# Designing a minibinder for a bacterial VOC domain-containing protein

Target sequence: MKYTCTVIAVADIKTARKFYEDLFGLEVFQDYGRNIAFTCGLALQQDFDWLVNLPKEKVLKKSNNAEIVFEEQDFDGFLRRLEEYPDMEYLGEVIEHSWSQRVIRFYDPDGHIIEVGEDMKMVIKRFLASGMTMEEISVKMDASVEDLTKLLDSECMVDE

Starting binder: HRRRRRRSGSETKENRKLKKKLLKEMKKLISQIRKKLAKMDDDSEEYYLARLSVVMASYEVAYLEDHPDNVDDEEIEYAQNAVDQLEQVLESL

Structure prediction before any mutation:
Amino acid sequence: MKYTCTVIAVADIKTARKFYEDLFGLEVFQDYGRNIAFTCGLALQQDFDWLVNLPKEKVLKKSNNAEIVFEEQDFDGFLRRLEEYPDMEYLGEVIEHSWSQRVIRFYDPDGHIIEVGEDMKMVIKRFLASGMTMEEISVKMDASVEDLTKLLDSECMVDE
Amino acid sequence: HRRRRRRSGSETKENRKLKKKLLKEMKKLISQIRKKLAKMDDDSEEYYLARLSVVMASYEVAYLEDHPDNVDDEEIEYAQNAVDQLEQVLESL
Repeated sequence: MKYTCTVIAVADIKTARKFYEDLFGLEVFQDYGRNIAFTCGLALQQDFDWLVNLPKEKVLKKSNNAEIVFEEQDFDGFLRRLEEYPDMEYLGEVIEHSWSQRVIRFYDPDGHIIEVGEDMKMVIKRFLASGMTMEEISVKMDASVEDLTKLLDSECMVDE
Repeated sequence: HRRRRRRSGSETKENRKLKKKLLKEMKKLISQIRKKLAKMDDDSEEYYLARLSVVMASYEVAYLEDHPDNVDDEEIEYAQNAVDQLEQVLESL
């Protein structure tokens, strides 16, 4: 068994492609016209009702039963970029989880839920820059110093 | 809501001819890739990507055949994209 991609229904492949390229920087891996796959494993399908042999009304917008999740290294910068989309439909305001990760949720052009959350290494780095010790961060994020250290070290090659 | 421009008879005839050409080309490329797949190890990344290309392009062929009167410029663009993708896959094999 090999997981290959998740396919989401889109009304207009050009509009959906532009949205994901412009907002998230996704790269097209394969383009079959009404079906486009990004390198990350997300795929867009125009005429999804035809593909799966369902009536158009059974392909539900805003079904609210799944979400597409991204992590953002510059969360405040991403929030500023969202201002370029005045018609964006938000599920709610920015929230902060009990482990101090900020997230925002909104709909894509076709009513799929998107979640964008802070990269957890950047949350730790932000607390360090504010003068917190690893032990203070451990209490605040409810994670061991060992686990927080592993998260920071996961990009040693990138930090060089 | 914008009113759609009425197409000339010559544009529709040209797109119908081009659609037939692209359908033939897709089927030809699919057949060529299938022949290469029959000689490949079925556990390679190249095999998997070529297998996927055949499946996805076969769906485009099926869509075009299910909708014989759809010959607008958008349909031609989608068919051309599928041909281009199949050509890239075949060249990589």

Every structure and binding effect described here is a computational prediction rather than a measurement.

## Round 1

What does M56V, in the binder's second helix, do?

Prediction: The variant is predicted to bind far worse. Methionine rests against target Y32 and N35. Valine keeps both and adds Q30 and A37, but the binder shifts, separating its S53 from target Y32 and its Y59 from target W50. The short, branched side chain may fit only at its neighbours' expense.

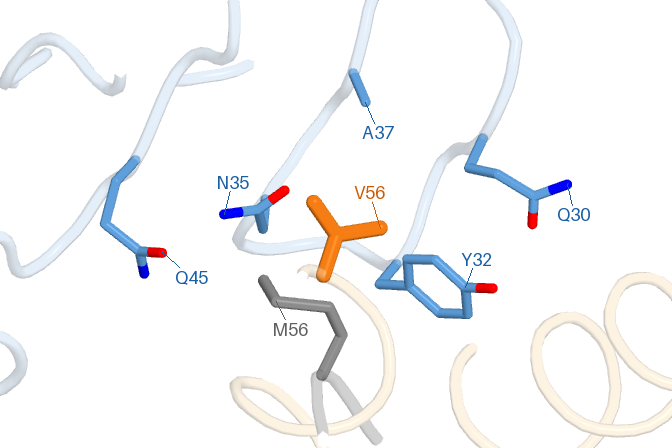
M56V beside target Q30, Y32, N35 and A37, with the old side chain gray, the new one orange and target residues blue. In every panel, a dashed line is a polar contact in that particular model; the text follows the consensus of the predictions, so the two can differ.

## Round 2

How does Y59A, further along that helix, fare?

Prediction: Predicted binding is essentially unchanged. Tyrosine lies against target W50 and L51, while alanine only grazes W50, so the ring apparently adds little. The starting design remains the parent.

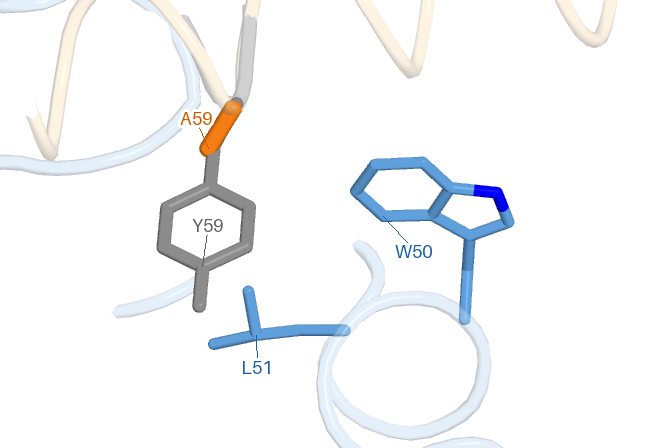
Y59A with target W50 and L51.

## Round 3

Does T12E, in the binder's first helix, matter?

Prediction: The replacement is predicted to be tolerated, without gain, and is not kept. Neither side chain makes lasting contact with the target.

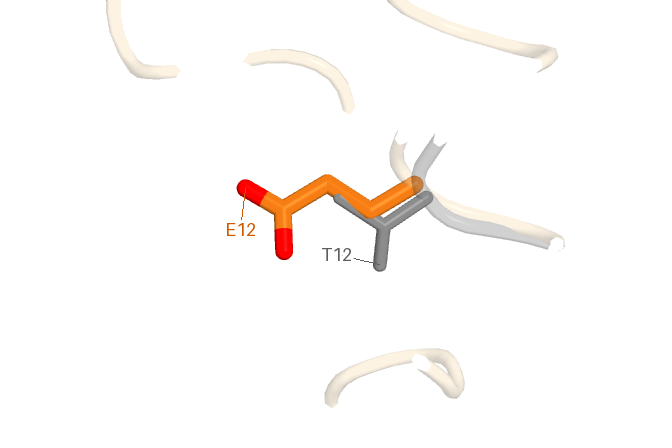
T12E, with no target residue close enough to show.

## Round 4

What follows from M56W?

Prediction: This variant is predicted to bind better and becomes the parent. Tryptophan retains methionine's contacts with target Y32 and N35 and also reaches V7 and L51. Its broad ring probably covers this nonpolar surface more fully. Hydrogen bonds also appear from binder Y63 to target D47 and from binder E74 to target Q46.

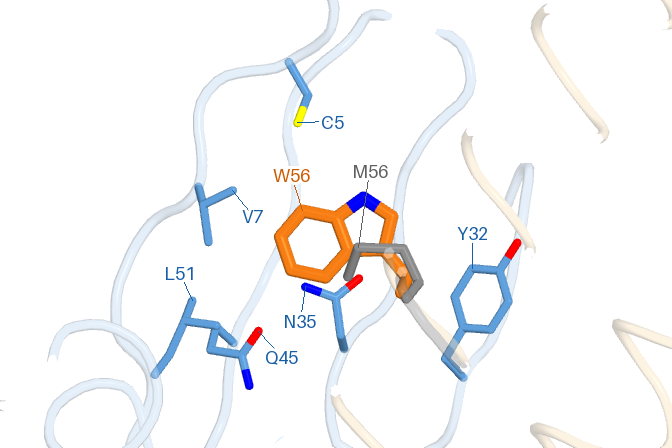
M56W among target V7, Y32, N35 and L51.

## Round 5

How does W56Q compare with the parent?

Prediction: Predicted binding is reduced, so W56 stays. Glutamine touches target Y32 but gives up V7, N35 and L51, and binder E74 loses its bond to target Q46. A polar amide seems a poor substitute for the large ring.

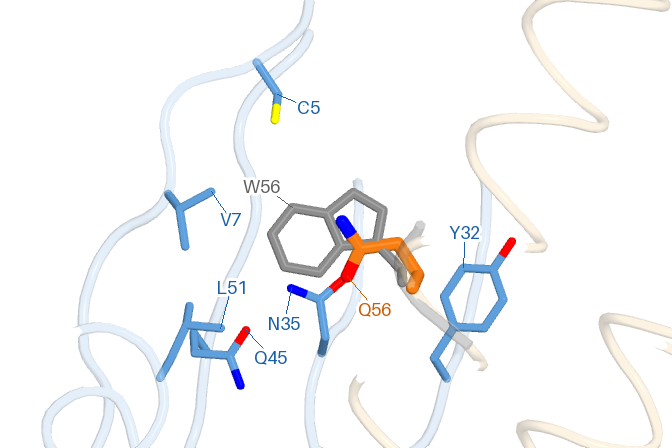
W56Q near target V7, Y32, N35 and L51.

## Round 6

What happens with E60K + D66Y + E74Q, spanning the binder's second and third helices?

Prediction: The combination is predicted to be severely damaging and is dropped. In the parent, E60 forms a salt bridge with target R34, while D66 and E74 hydrogen-bond to target W50 and Q46, respectively. The variant cannot be placed reliably on the target. Lysine could repel R34, but no single replacement can be blamed.

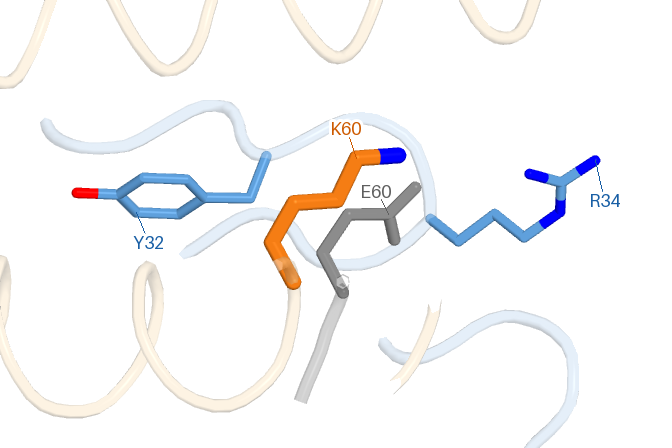
E60K, one of the combined replacements, with target Y32 and R34.

## Round 7

What is the effect of V89R, late in the binder's third helix?

Prediction: It is expected neither to help nor to hurt, and the parent stands. Both side chains merely brush target Q30. Binder S53 gains hydrogen bonds to target Q30 and Y32, while binder Y63 loses its bond to target D47, changes that may offset each other.

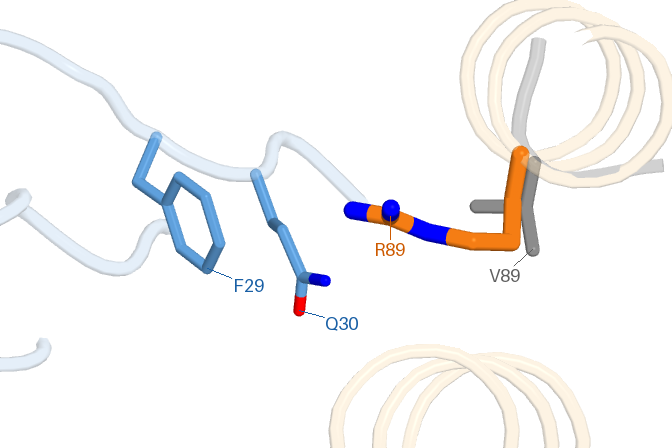
V89R beside target F29 and Q30.

## Round 8

How does the second helix respond to A57F?

Prediction: The replacement is expected to hurt and is set aside. Phenylalanine meets target Y32, as alanine does, but binder E74 and Y78 both lose hold of target Q46. The added bulk may nudge the third helix out of place.

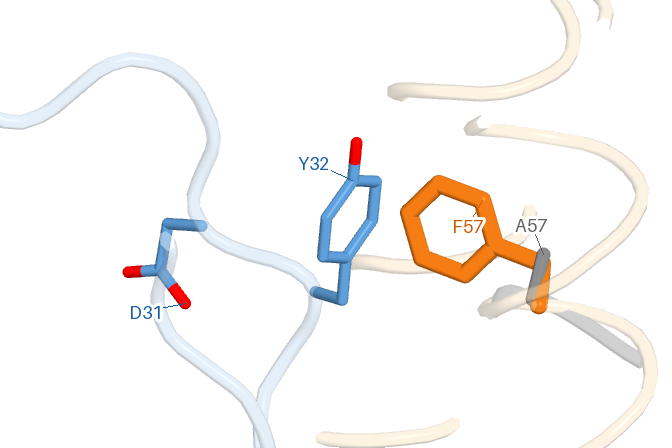
A57F next to target D31 and Y32.

## Round 9

What about A82Y, in the binder's third helix?

Prediction: Predicted binding is sharply reduced, so A82 stays. Alanine sits against target Y32, whereas with tyrosine the model finds no dependable arrangement of the complex. A plausible reading is that the site lacks room for a ring.

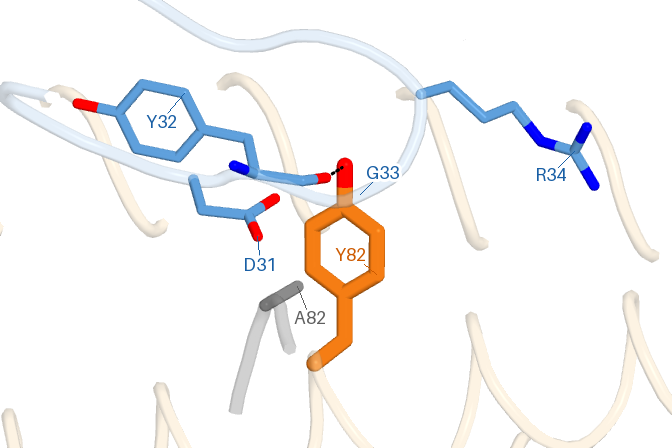
A82Y with target D31, Y32, G33 and R34.

## Round 10

Does D66E, at the end of the second helix, alter binding?

Prediction: Binding is predicted to stay about the same, and D66 is retained. Either acidic side chain accepts a hydrogen bond from target W50. The longer glutamate also leans against W50, to no evident benefit.

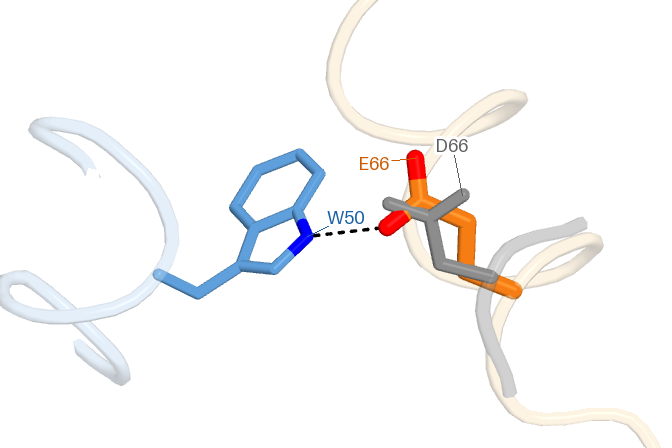
D66E beside target W50.

## Round 11

Where does Y63H, also in the second helix, lead?

Prediction: The variant is predicted to bind worse and is discarded. Histidine preserves tyrosine's contacts with target R34, D47 and W50, including the hydrogen bond to D47, and adds a bond to R34. Binder E74, however, loses its bond to target Q46. The local contacts do not explain the decline, though the larger ring may fill the site better.

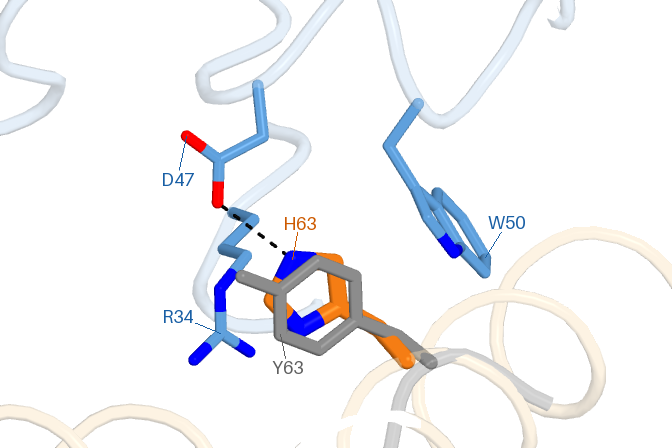
Y63H among target R34, D47 and W50.

## Round 12

What does W56G do?

Prediction: It is predicted to be damaging, and tryptophan stays. Glycine scarcely reaches target Y32 and leaves V7, N35 and L51 uncovered, which probably accounts for the loss. Size is not the whole story here, since valine causes a steeper predicted drop, from a weaker parent.

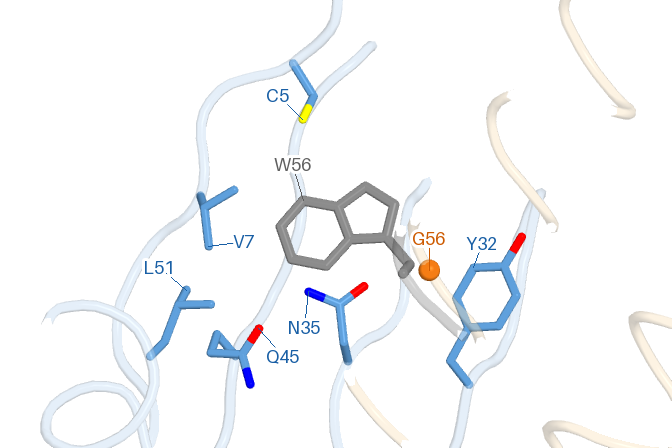
W56G with target V7, Y32, N35 and L51.

## Round 13

How does L52F, earlier in the second helix, perform?

Prediction: Predicted binding is improved, making this the new parent. Leucine touches target T4, while phenylalanine instead settles against C5, F29, Q30 and A37. Nearby, binder Y48 gains contact with target F29, binder W56 reaches target C5, and binder L49 forms a backbone hydrogen bond with target Q30. The flat ring seems to suit these target strands and seat its neighbours more closely.

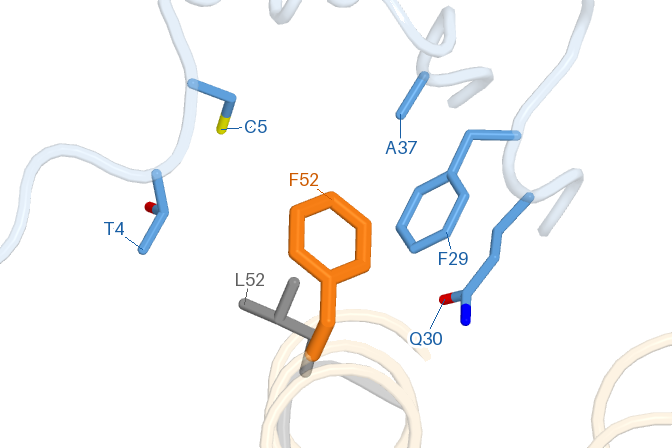
L52F near target T4, C5, F29, Q30 and A37.

## Round 14

With W56 and F52 in place, what is the effect of Y59A?

Prediction: Again the replacement is predicted to be tolerated, with no advantage, and Y59 stays. Contact with target W50 and L51 dwindles to a light touch on W50. Binder E74 also loses its bond to target Q46, so that loss alone is unlikely to explain the earlier declines.

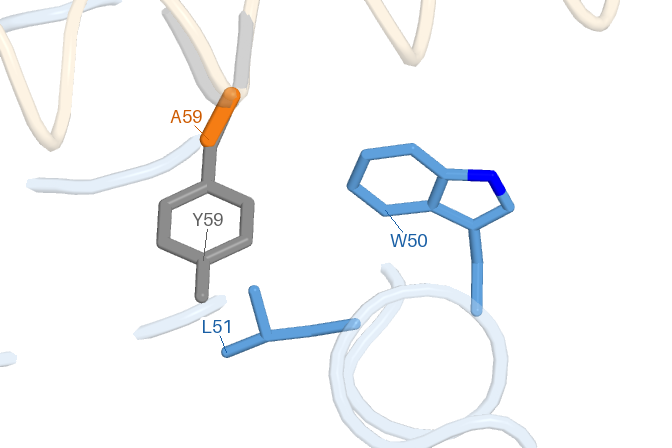
Y59A in the updated parent, with target W50 and L51.

## Round 15

Does D42E, in the loop before the binder's second helix, make a difference?

Prediction: Predicted binding is effectively unchanged, as is the parent. The charge is conserved, and neither residue engages the target consistently.

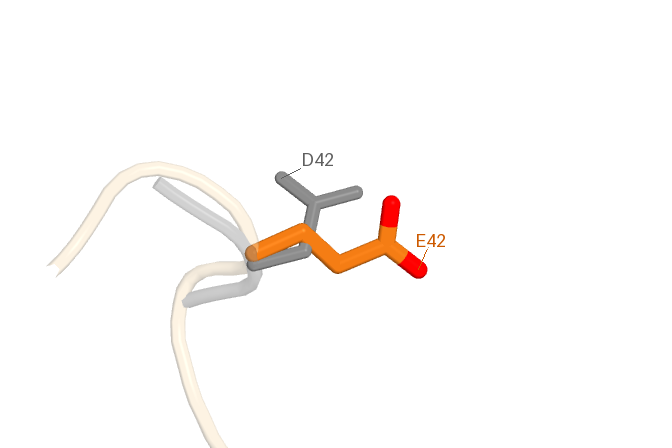
D42E, with no target residue near enough to be drawn.

## Round 16

What comes of L49V + S53G + Y78F, across the second and third helices?

Prediction: Together they are predicted to be advantageous, and all are carried forward. Binder V49 keeps the backbone bond to target Q30 and adds contact with F29. Binder G53 gives up serine's hydrogen bond to target Y32 and only skims Q30 and Y32. Binder F78 loses tyrosine's bond to target Q46 but still nestles against I13, G33, R34 and Q46. Binder L86 now meets target Y32 too. Closer nonpolar fit may outweigh the lost bonds, although no replacement can be credited individually.

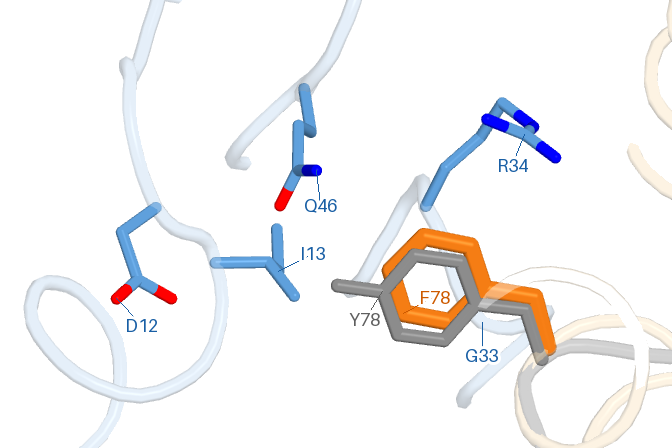
Y78F, one of the combined replacements, among target I13, G33, R34 and Q46.

## Round 17

How does A82F, in the third helix, fare?

Prediction: The variant is predicted to bind much worse and is not adopted. Like alanine, phenylalanine touches target Y32, but distant binder Y48 loses contact with target T4. Tyrosine also fares badly here, which points to bulk rather than its hydroxyl as the problem.

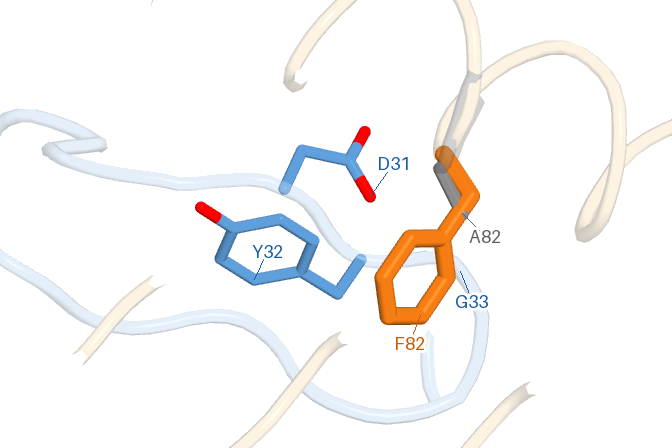
A82F beside target D31, Y32 and G33.

## The resulting design

The best design, from round 16, carries L49V + L52F + S53G + M56W + Y78F. It is predicted to bind far better than the start, with a confidently modelled interface.

Final binder: HRRRRRRSGSETKENRKLKKKLLKEMKKLISQIRKKLAKMDDDSEEYYVARFGVVWASYEVAYLEDHPDNVDDEEIEFAQNAVDQLEQVLESL

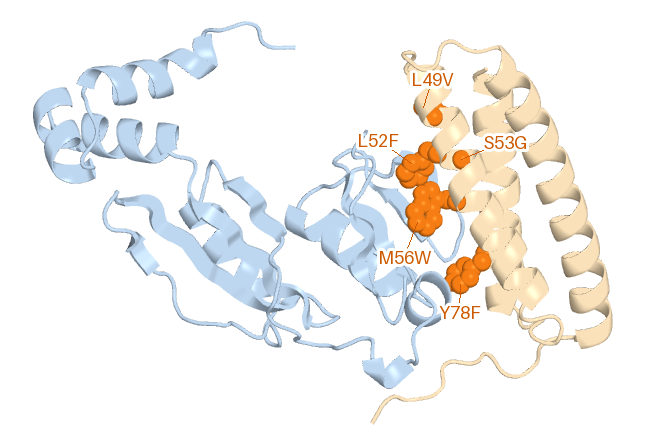
The final complex, with the target pale blue, the binder pale orange and side chains that differ from the start as orange spheres.

## What this target wants from a binder

The predictions favor large aromatic side chains at two positions in the binder's second helix: W56 against target C5, V7, Y32, N35 and L51, and F52 against target C5, F29, Q30 and A37. They also prefer tyrosine to histidine at binder 63, beside target R34, D47 and W50. Binder V49, G53 and F78 are favored as a set.

The modelled interface includes salt bridges from binder E60 and E75 to target R34 and from binder E77 to target K14, plus hydrogen bonds from binder D66 to target W50 and binder E74 to target Q46. Their individual worth is unresolved, though either acidic residue serves at 66. The replacements tried at binder 12, 42, 59 and 89 matter little.

The predictions argue against valine, glutamine or glycine at binder 56, against E60K + D66Y + E74Q together, and against aromatic rings at binder 57 and especially 82, where alanine is favored next to target Y32.